User: Which surface of signal peptidase I, from a Chloroflexota bacterium, does this antibody Fv cover?

The target sequence is: MASDPEPRPTAGLRRFWRRLQGPWRVAVAEDSMWPAIEPGDWLLVDPTVGRWPRRGSVIVFREPGSELIAIKRVAARPGDTIQDLPVTDPSTGEQVQVTIRLPPDEAWLLGDADARSIDSRRYGPVSLDRLIGRAWFRYAPIRRFGRLR

The starting binder is: VH: DVQLQESGPSLVKPSQTLSLTCSVTGDVGDNPIWSWIRKFPGNRLEYMGYVTNSGIELYNPSLKSRISITRDTSKNQYYLDLNSVTTEDTATYYCANIEENYWGQGTLVTVSA VL: DIVLTQSPATLSVTPGNSVSLSCRASQSVGNLLHWYQQKSHESPRLLIKFASTLMSGIPSRFSGSGSGTDFTLSINSVETEDFGMYFCQQLKGNDRTFGGGTKLEIK

Here is the predicted structure of the unmutated complex.
């Protein structure tokens, strides 16, 4: 059972308390966000976010399928409609343009490294329960120090 | 042992939204594709679109401004909403997983004042 | 806009004879063409996927051929259970248009 301080909090409060435990920083080992974020970068993470951040935000999440920690950019938020997205049509295997209408609590996530990124173009929208936090600042290496764009 | 069943109103007034549910029982592969197809009077078929369990949606461009296909995978239910209907939307509506050849029996929806 | 023209519109055949149904596309669809059967008061079923691949559970007397713009569904030795409507469908465009159908009926 998840930790429950007394009196026992509701499920929403337990999730908030777990998020406070982190991670507050991550080391980047993948290249899906190249060139904006490179392997060897160290990022500060705000794990207290309770909803998908605004479009363009960099986020850390538990990737569907692999269940590994991954970093992607929010391309669309819950309730957004995105037209003309190129995806692989699962019924034919061909590249098609589709419309994605995001249900509540789901976001469309893309890596900056286009063809090298495995992201929502393959696994679809990502549920909020997979969100770990928002990455907002690179503190190492020194030559790349600064807020994430 | 996979079964699909369409449900919803059989009569809808013009300008209203046609809403249908496809209820699925049984185990259907990994990331199934749920399509809606309709058959007009005169034996003409029209592909309407699909949704996958992962949330990829594809719509017939002729319906794009009026159609929504959504999912609730926890209930194994898949929904068709067609807005602003006219008498030309009178048809038998089928839900299907075409790739595994599972079909609902179809439901006739009449649009009449 | 990809238009599929099926011919003939009606095909009368005595059981035991073989038939061929034609589907012609207004532009190339590669092998992205499916064949369906729909009998009276039944749901459609997919017979042939991607022009020539027979679906599981479909009798081997059915076969498909062609690519690009010209496609053929062949039925060797038609059986009484085969009478009904046959439709082709292209999957190259997102509209996934169907042809107008061929009615196979007893002669």
């Amino acid at each position: 059972m998840a930790s429950d301080p007394e009196p026992r909090p509701t499920a929403g409060l337990r999730r908030f308390w777990r998020r406070l435990q982190g991670p507050w920083r991550v080391a980047v080992a993948e290249d899906s966000m190249w060139p904006a974020i490179e392997p060897g970068d160290w990022l500060l993470v705000d794990p207290t976010v309770g909803r998908w951040p605004r479009r363009g935000s960099v986020i850390v999440f538990r990737e569907p399928g692999s269940e590994l920690i991954a970093i992607k950019r929010v391309a669309a938020r819950p309730g957004d409609t995105i037209q003309d997205l190129p995806v692989t049509d699962p019924s034919t295997g061909e590249q098609v343009q589709v419309t994605i209408r995001l249900p509540p609590d789901e976001a469309w996530l893309l890596g900056d490294a286009d063809a090298r990124s495995i992201d929502s173009r393959r696994y679809g929208p990502v549920s909020l329960d997979r969100l770990i936090g928002r990455a907002w600042f690179r503190y190492a290496p020194i030559r790349r120090f600064g807020r994430l764009r | 042992d996979v079964q699909l069943q369409e449900s919803g109103p059989s009569l809808v007034k013009p300008s209203q939204t046609l809403s249908l549910t496809c209820s699925v029982t049984g185990d259907v592969g990994d990331n199934p594709i749920w399509s809606w197809i309709r058959k007009f009077p005169g034996n003409r078929l029209e592909y309407m679109g699909y949704v996958t369990n992962s949330g990829i949606e594809l719509y017939n461009p002729s319906l794009k401004s009026r159609i929504s296909i959504t999912r609730d995978t926890s209930k194994n239910q898949y929904y068709l909403d067609l807005n602003s209907v006219t008498t030309e939307d009178t048809a038998t509506y089928y839900c299907a997983n075409i790739e595994e050849n599972y079909w609902g029996q179809g439901t006739l929806v009449t649009v009449s004042a | 806009d990809i238009v599929l023209t099926q011919s003939p519109a009606t095909l009368s055949v005595t059981p035991g004879n073989s038939v061929s149904l034609s589907c012609r596309a207004s532009q190339s669809v590669g092998n992205l063409l499916h064949w369906y059967q729909q009998k009276s008061h039944e749901s459609p079923r997919l017979l042939i996927k991607f022009a020539s691949t027979l679906m599981s559970g479909i009798p081997s007397r059915f076969s498909g051929s062609g690519s690009g713009t010209d496609f053929t569904l062949s039925i060797n030795s038609v059986e009484t259970e085969d009478f009904g409507m046959y439709f082709c469908q292209q999957l190259k465009g997102n509209d996934r248009t169907f042809g107008g159908g061929t009615k196979l009926e007893i002669k």

Expert: It covers a loop running from D89 to T92 and the adjoining strand, reaching out to E106. Numbering is sequential along each chain; binder residues are marked heavy or light, and unmarked ones are the target's. All structures and effects here are computational predictions, judged at the interface rather than measured.

User: Does combining heavy Y50L, E57S and L58Y with light R96Q weaken binding?

Expert: Yes, greatly, by prediction, and the variant has no reliable placement. In the baseline, heavy Y50 hydrogen-bonds to D89, and light R96 forms a salt bridge with it. Stripping this carboxylate of both partners is a plausible cause, though the other substitutions may contribute.

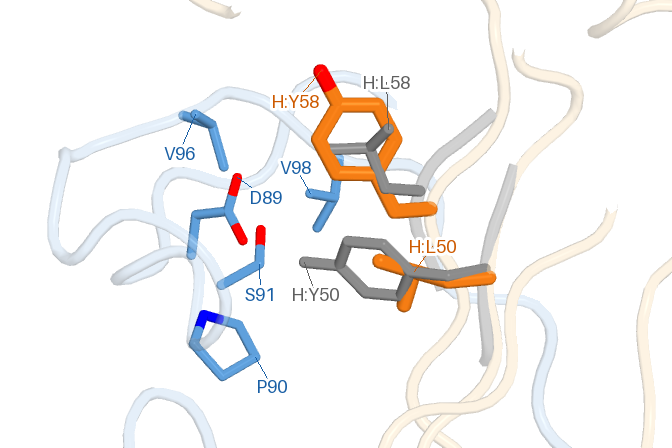
Heavy Y50L and L58Y overlaid on the earlier pose near D89, P90 and V98, with old side chains gray, new ones orange and target residues blue. In every panel, a dashed line is a polar contact in that particular model; the text follows the consensus of the predictions, so the two can differ.

User: My colleague thinks heavy T52W, N53Y and S54H with light L32S binds more poorly than the baseline. Is that true?

Expert: No, it is predicted to bind more strongly, and becomes the baseline. Heavy W52 rests against P90, which threonine only grazed. Heavy H54 reaches farther than serine, hydrogen-bonding to E106 and meeting P125, while heavy Y53 has no stable contact. Light S32 gives up leucine's contact with T92 but hydrogen-bonds to E94, which also gains a salt bridge from light K92. Better polar pairing probably helps, but the credit is shared.

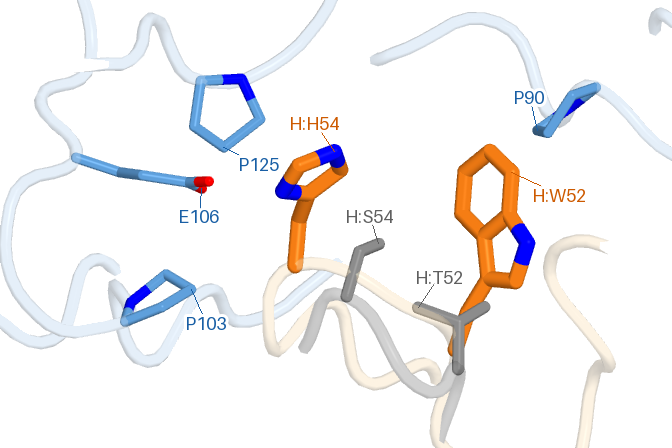
Heavy S54H and T52W near P90, E106 and P125, with the old binder overlaid on the new pose.

User: With heavy W52F and H54E plus light K92Y, is the variant a weaker or stronger partner?

Expert: Much weaker, the prediction suggests, with no dependable pose. Heavy H54E puts a negative charge where histidine bonded to acidic E106, and light K92Y removes the charge that paired with E94. Both could hurt, as could the smaller ring beside P90.

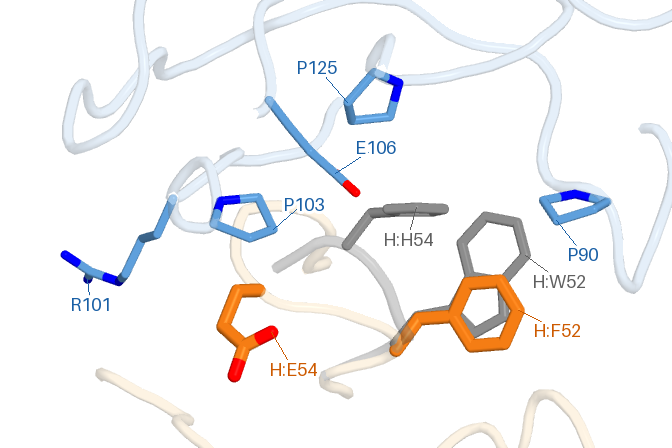
Heavy H54E and W52F overlaid on the earlier pose near P90, E106 and P125.

User: In the model, do heavy G55V and E57F tighten or loosen the complex?

Expert: They tighten the modelled complex, and both carry forward. These positions keep their backbone hydrogen bonds to R101 and T99, respectively. Valine adds nonpolar contact with L102, W108 and P125, which glycine could not supply. Phenylalanine lies against T99 and R101, giving up glutamate's salt bridge to R101. Nearby, heavy W52 reaches R121, and heavy N31 and Y53 bond to the R122 backbone. The added burial seems to outweigh the lost charge pair.

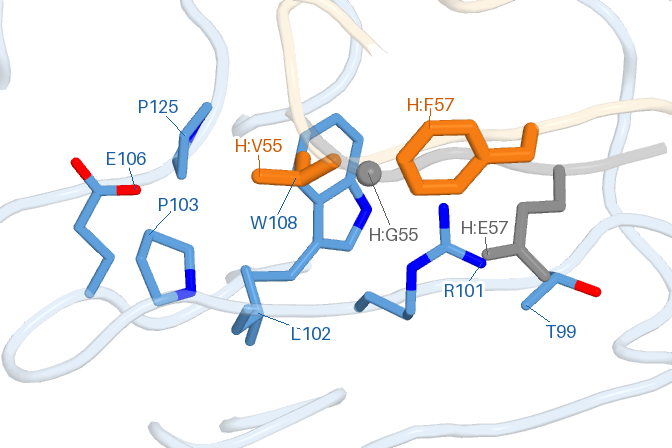
Heavy G55V and E57F among T99, R101, L102, W108 and P125.

User: Does heavy F57Y with light S32A and F50L weaken binding?

Expert: Yes, predicted binding drops sharply, and the pose becomes uncertain. Alanine lacks the hydroxyl light S32 offered E94, leucine replaces the ring against T92, and tyrosine adds a hydroxyl near T99 and R101. Their effects cannot be separated.

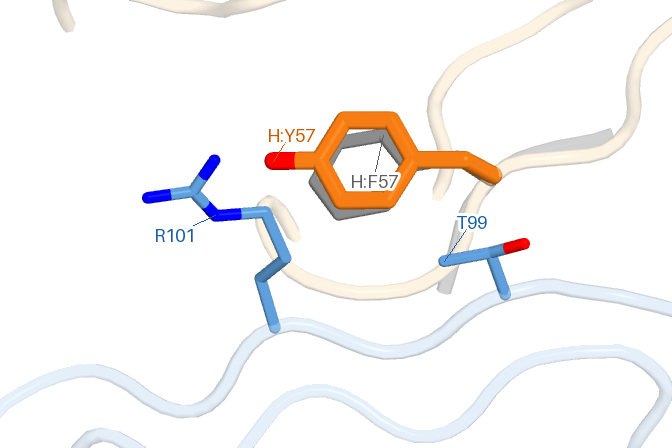
Heavy F57Y beside T99 and R101.

User: Is my colleague correct that heavy E99D with light N31S, M55L and D95N binds more poorly?

Expert: No, computed binding is stronger, making this the baseline. Heavy E99 merely touched S91, whereas the shorter aspartate hydrogen-bonds to it. The light positions have no lasting target contact before or after, and backbone bonds from heavy N31 to R122 and heavy Y53 to G124 disappear. The contacts explain the gain only partly.

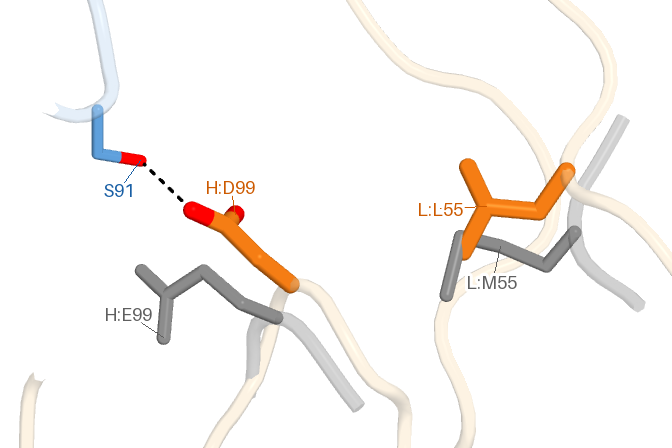
Heavy E99D and light M55L, with target S91.

User: Do heavy V28S, G29S and D30N make a weaker or stronger partner?

Expert: Stronger, according to the model, so all are kept. None of these first-loop positions holds the target, before or after. Heavy Y53 regains its bond to the G124 backbone, while heavy D99 loses its bond to S91. The benefit may be indirect, perhaps through loop shape.

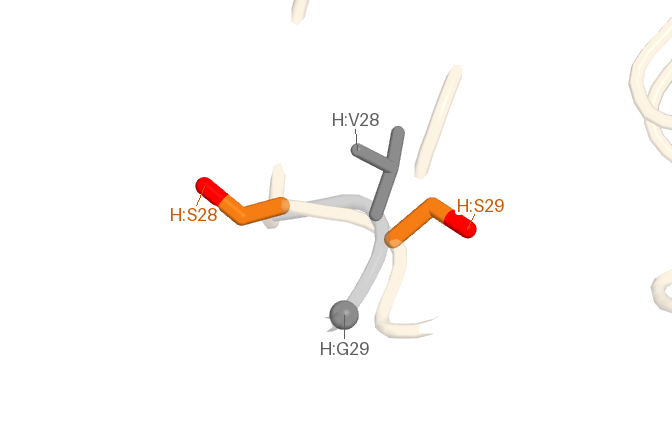
Heavy V28S and G29S, with the old binder overlaid on the new pose and no target residue close enough to draw.

User: Do heavy Y50E and W52F with light F50Y and K92L tighten or loosen the complex?

Expert: They loosen it severely in the prediction, leaving no trustworthy pose. Glutamate puts a like charge beside D89, and leucine cannot form a salt bridge with E94. Phenylalanine offers less surface than heavy W52, which now spans P90, W108 and R121. Any harm from the light tyrosine near T92 is hidden among these.

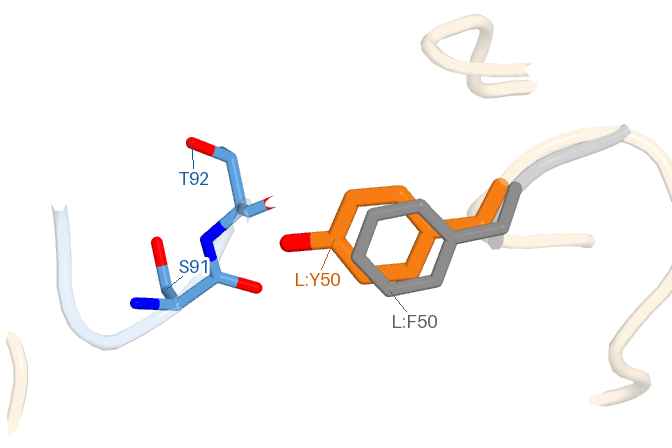
Light F50Y overlaid on the earlier pose near S91 and T92.

User: Do heavy Y50H, V55G and F57I with light S32T weaken binding?

Expert: Yes, the predicted loss is large, and the binder shifts. Heavy H50 does not hold D89, and light T32 loses the bond to E94. Heavy positions 55 and 57 lose their backbone bonds to R101 and T99 and most of their packing. Those bonds existed with glycine and glutamate there, so their loss probably reflects the overall shift.

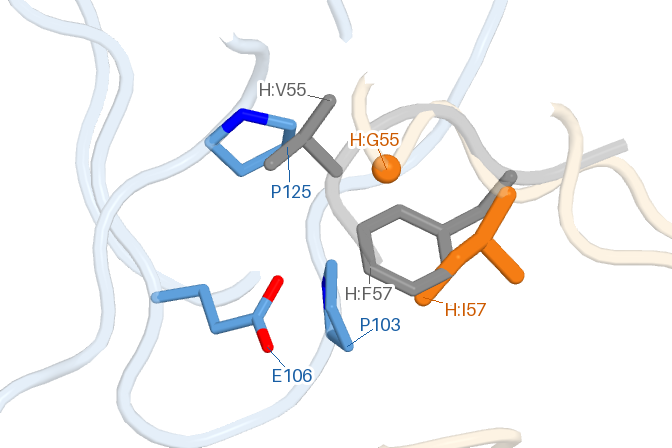
Heavy V55G and F57I near P103, E106 and P125, with the old binder overlaid on the new pose.

User: My colleague expects poorer binding from heavy I33Q, W52P and F57Y with light N94L. Do you agree?

Expert: Yes, the prediction is far poorer, without a credible placement. Heavy I33 and W52 both gave P90 nonpolar cover; glutamine is polar, and proline is much smaller than tryptophan and constrains the backbone. Leucine also lacks the amide of light N94, which bonded to the Q97 backbone.

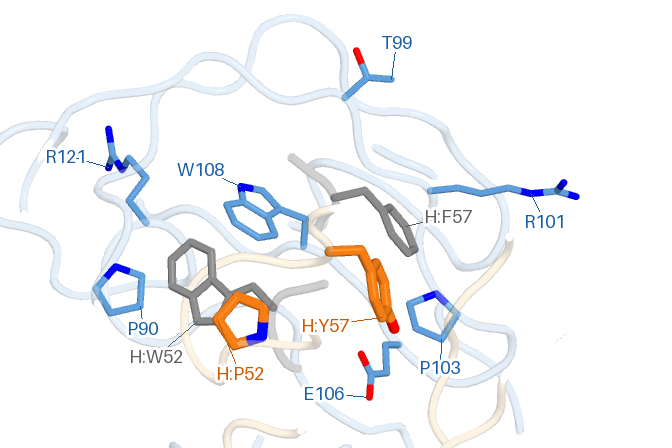
Heavy F57Y and W52P near P90, T99, R101, W108 and R121.

User: Is the variant with heavy Y50D and Y53R plus light F50L a weaker or stronger partner?

Expert: Far weaker, as modelled. Heavy D50 loses contact with D89, as like charges would suggest. Heavy Y53 lay against W108 and Y123 through P125, bonding to the R122 and G124 backbones; arginine manages only a bond to the Y123 backbone. Heavy W52 also leaves W108 and R121. Light L50 still meets T92, so the heavy substitutions look more responsible.

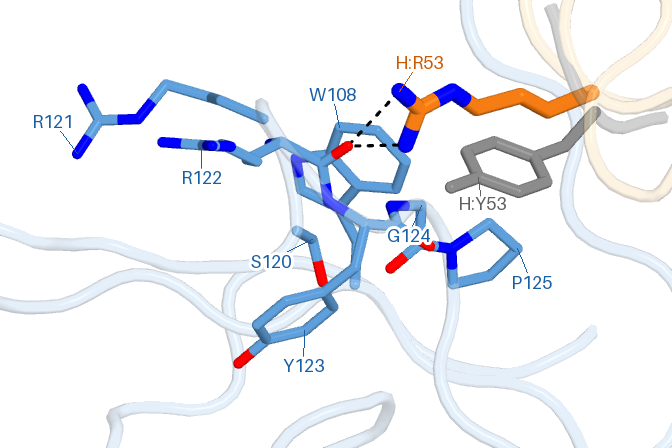
Heavy Y53R beside W108 and the stretch from S120 to P125.

User: Do heavy N30S and F57Y with light K92F and N94T tighten or loosen the complex?

Expert: The computed complex loosens greatly. Heavy Y57 keeps phenylalanine's contacts, and heavy position 30 remains uninvolved. Light T94 preserves the bond to the Q97 backbone but loses packing there. The clearest casualty is the salt bridge to E94, which light F92 hardly reaches.

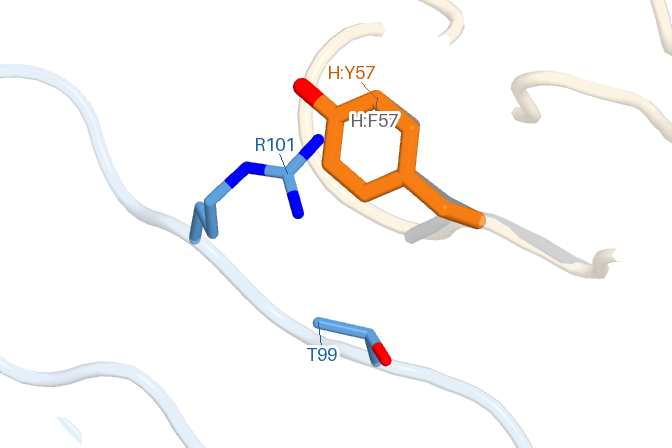
Heavy F57Y next to T99 and R101.

User: Does heavy Y50V with light R96G weaken binding?

Expert: Yes, drastically in the model, which cannot settle on a pose. Only the partners of D89 change here, losing the hydroxyl and the positive charge. That supports the pair as an anchor, without showing which matters more.

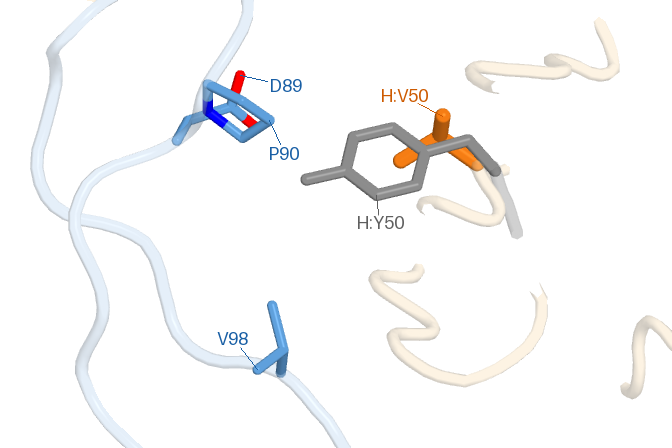
Heavy Y50V overlaid on the earlier pose near D89, P90 and V98.

User: Does the heavy L58M and Y59G variant bind more poorly, as my colleague suspects?

Expert: Yes, much more poorly by prediction. Methionine keeps leucine's contact with V96 and adds V98, and heavy Y59 had no persistent target contact. Yet heavy W52 and Y53 both lose W108, and the bond to G124 goes. Perhaps glycine removes support for the loop.

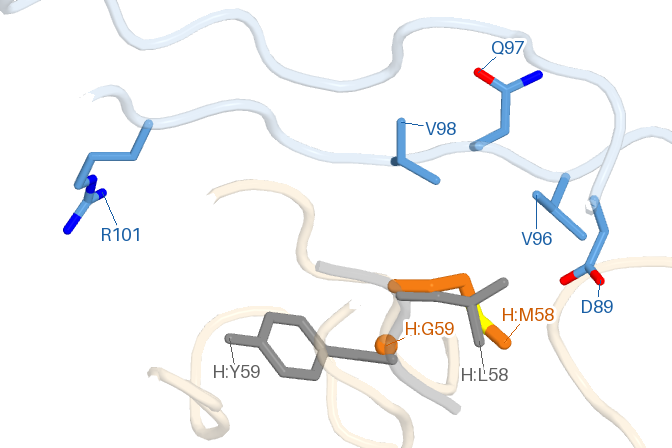
Heavy L58M and Y59G near V96, Q97 and V98.

User: Do heavy N31L and F57Y with light K92F give a weaker or stronger partner?

Expert: A far weaker one, the model indicates. Heavy position 31 stays clear of the target, and heavy Y57 retains its contacts, though heavy Y53 loses its bond to G124. Light F92 touches E94 but cannot pair with its charge. The missing salt bridge is again a suspect, but K92F never appears without F57Y.

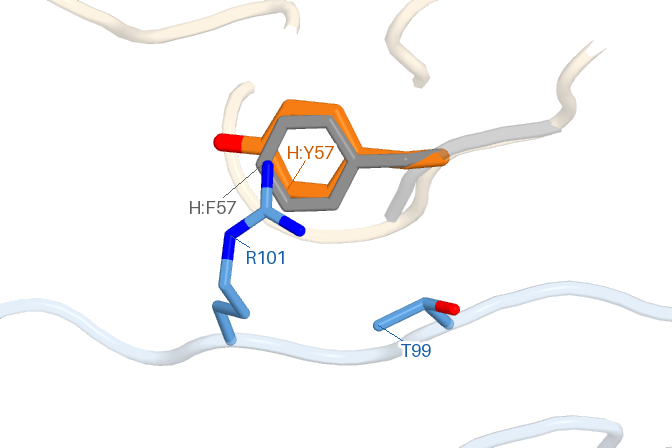
Heavy F57Y with target T99 and R101.

User: Which design is best overall?

Expert: The baseline completed by heavy V28S, G29S and D30N. It also carries heavy T52W, N53Y, S54H, G55V, E57F and E99D, and light N31S, L32S, M55L and D95N. It is predicted to bind far better than the start, with a confidently modelled interface.

Its sequence is: VH: DVQLQESGPSLVKPSQTLSLTCSVTGDSSNNPIWSWIRKFPGNRLEYMGYVWYHVIFLYNPSLKSRISITRDTSKNQYYLDLNSVTTEDTATYYCANIDENYWGQGTLVTVSA VL: DIVLTQSPATLSVTPGNSVSLSCRASQSVGSSLHWYQQKSHESPRLLIKFASTLLSGIPSRFSGSGSGTDFTLSINSVETEDFGMYFCQQLKGNNRTFGGGTKLEIK

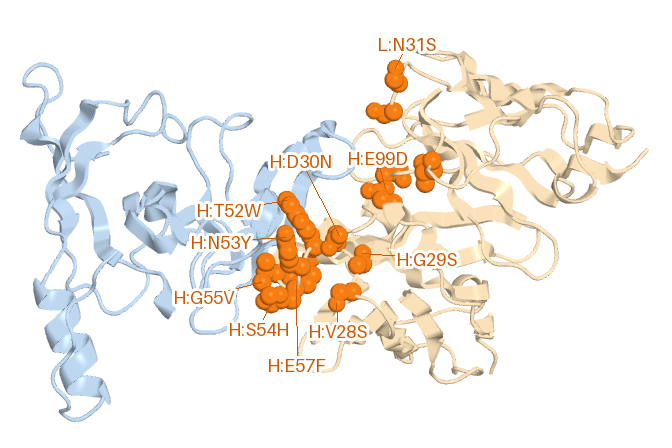
The final complex, with the target pale blue, the binder pale orange and side chains differing from the start as orange spheres.

User: What does this target want from a binder?

Expert: The predictions favor hydrogen-bond donors and positive charges at its acidic residues: heavy Y50 and light R96 at D89, light S32 and K92 at E94, and heavy H54 at E106. They favor large aromatics at heavy 52 and 53, covering P90, W108 and R121 through P125. Along the strand, they favor nonpolar heavy V55, I56, F57 and L58, with backbone bonds to T99 and R101.

They disfavor acids facing D89 or E106, uncharged replacements for light K92 or R96, and smaller residues at heavy 52. Tyrosine at heavy 57 and glycine at heavy 59 also appear only in much poorer variants. Since substitutions always come in groups, each single-position preference remains an inference.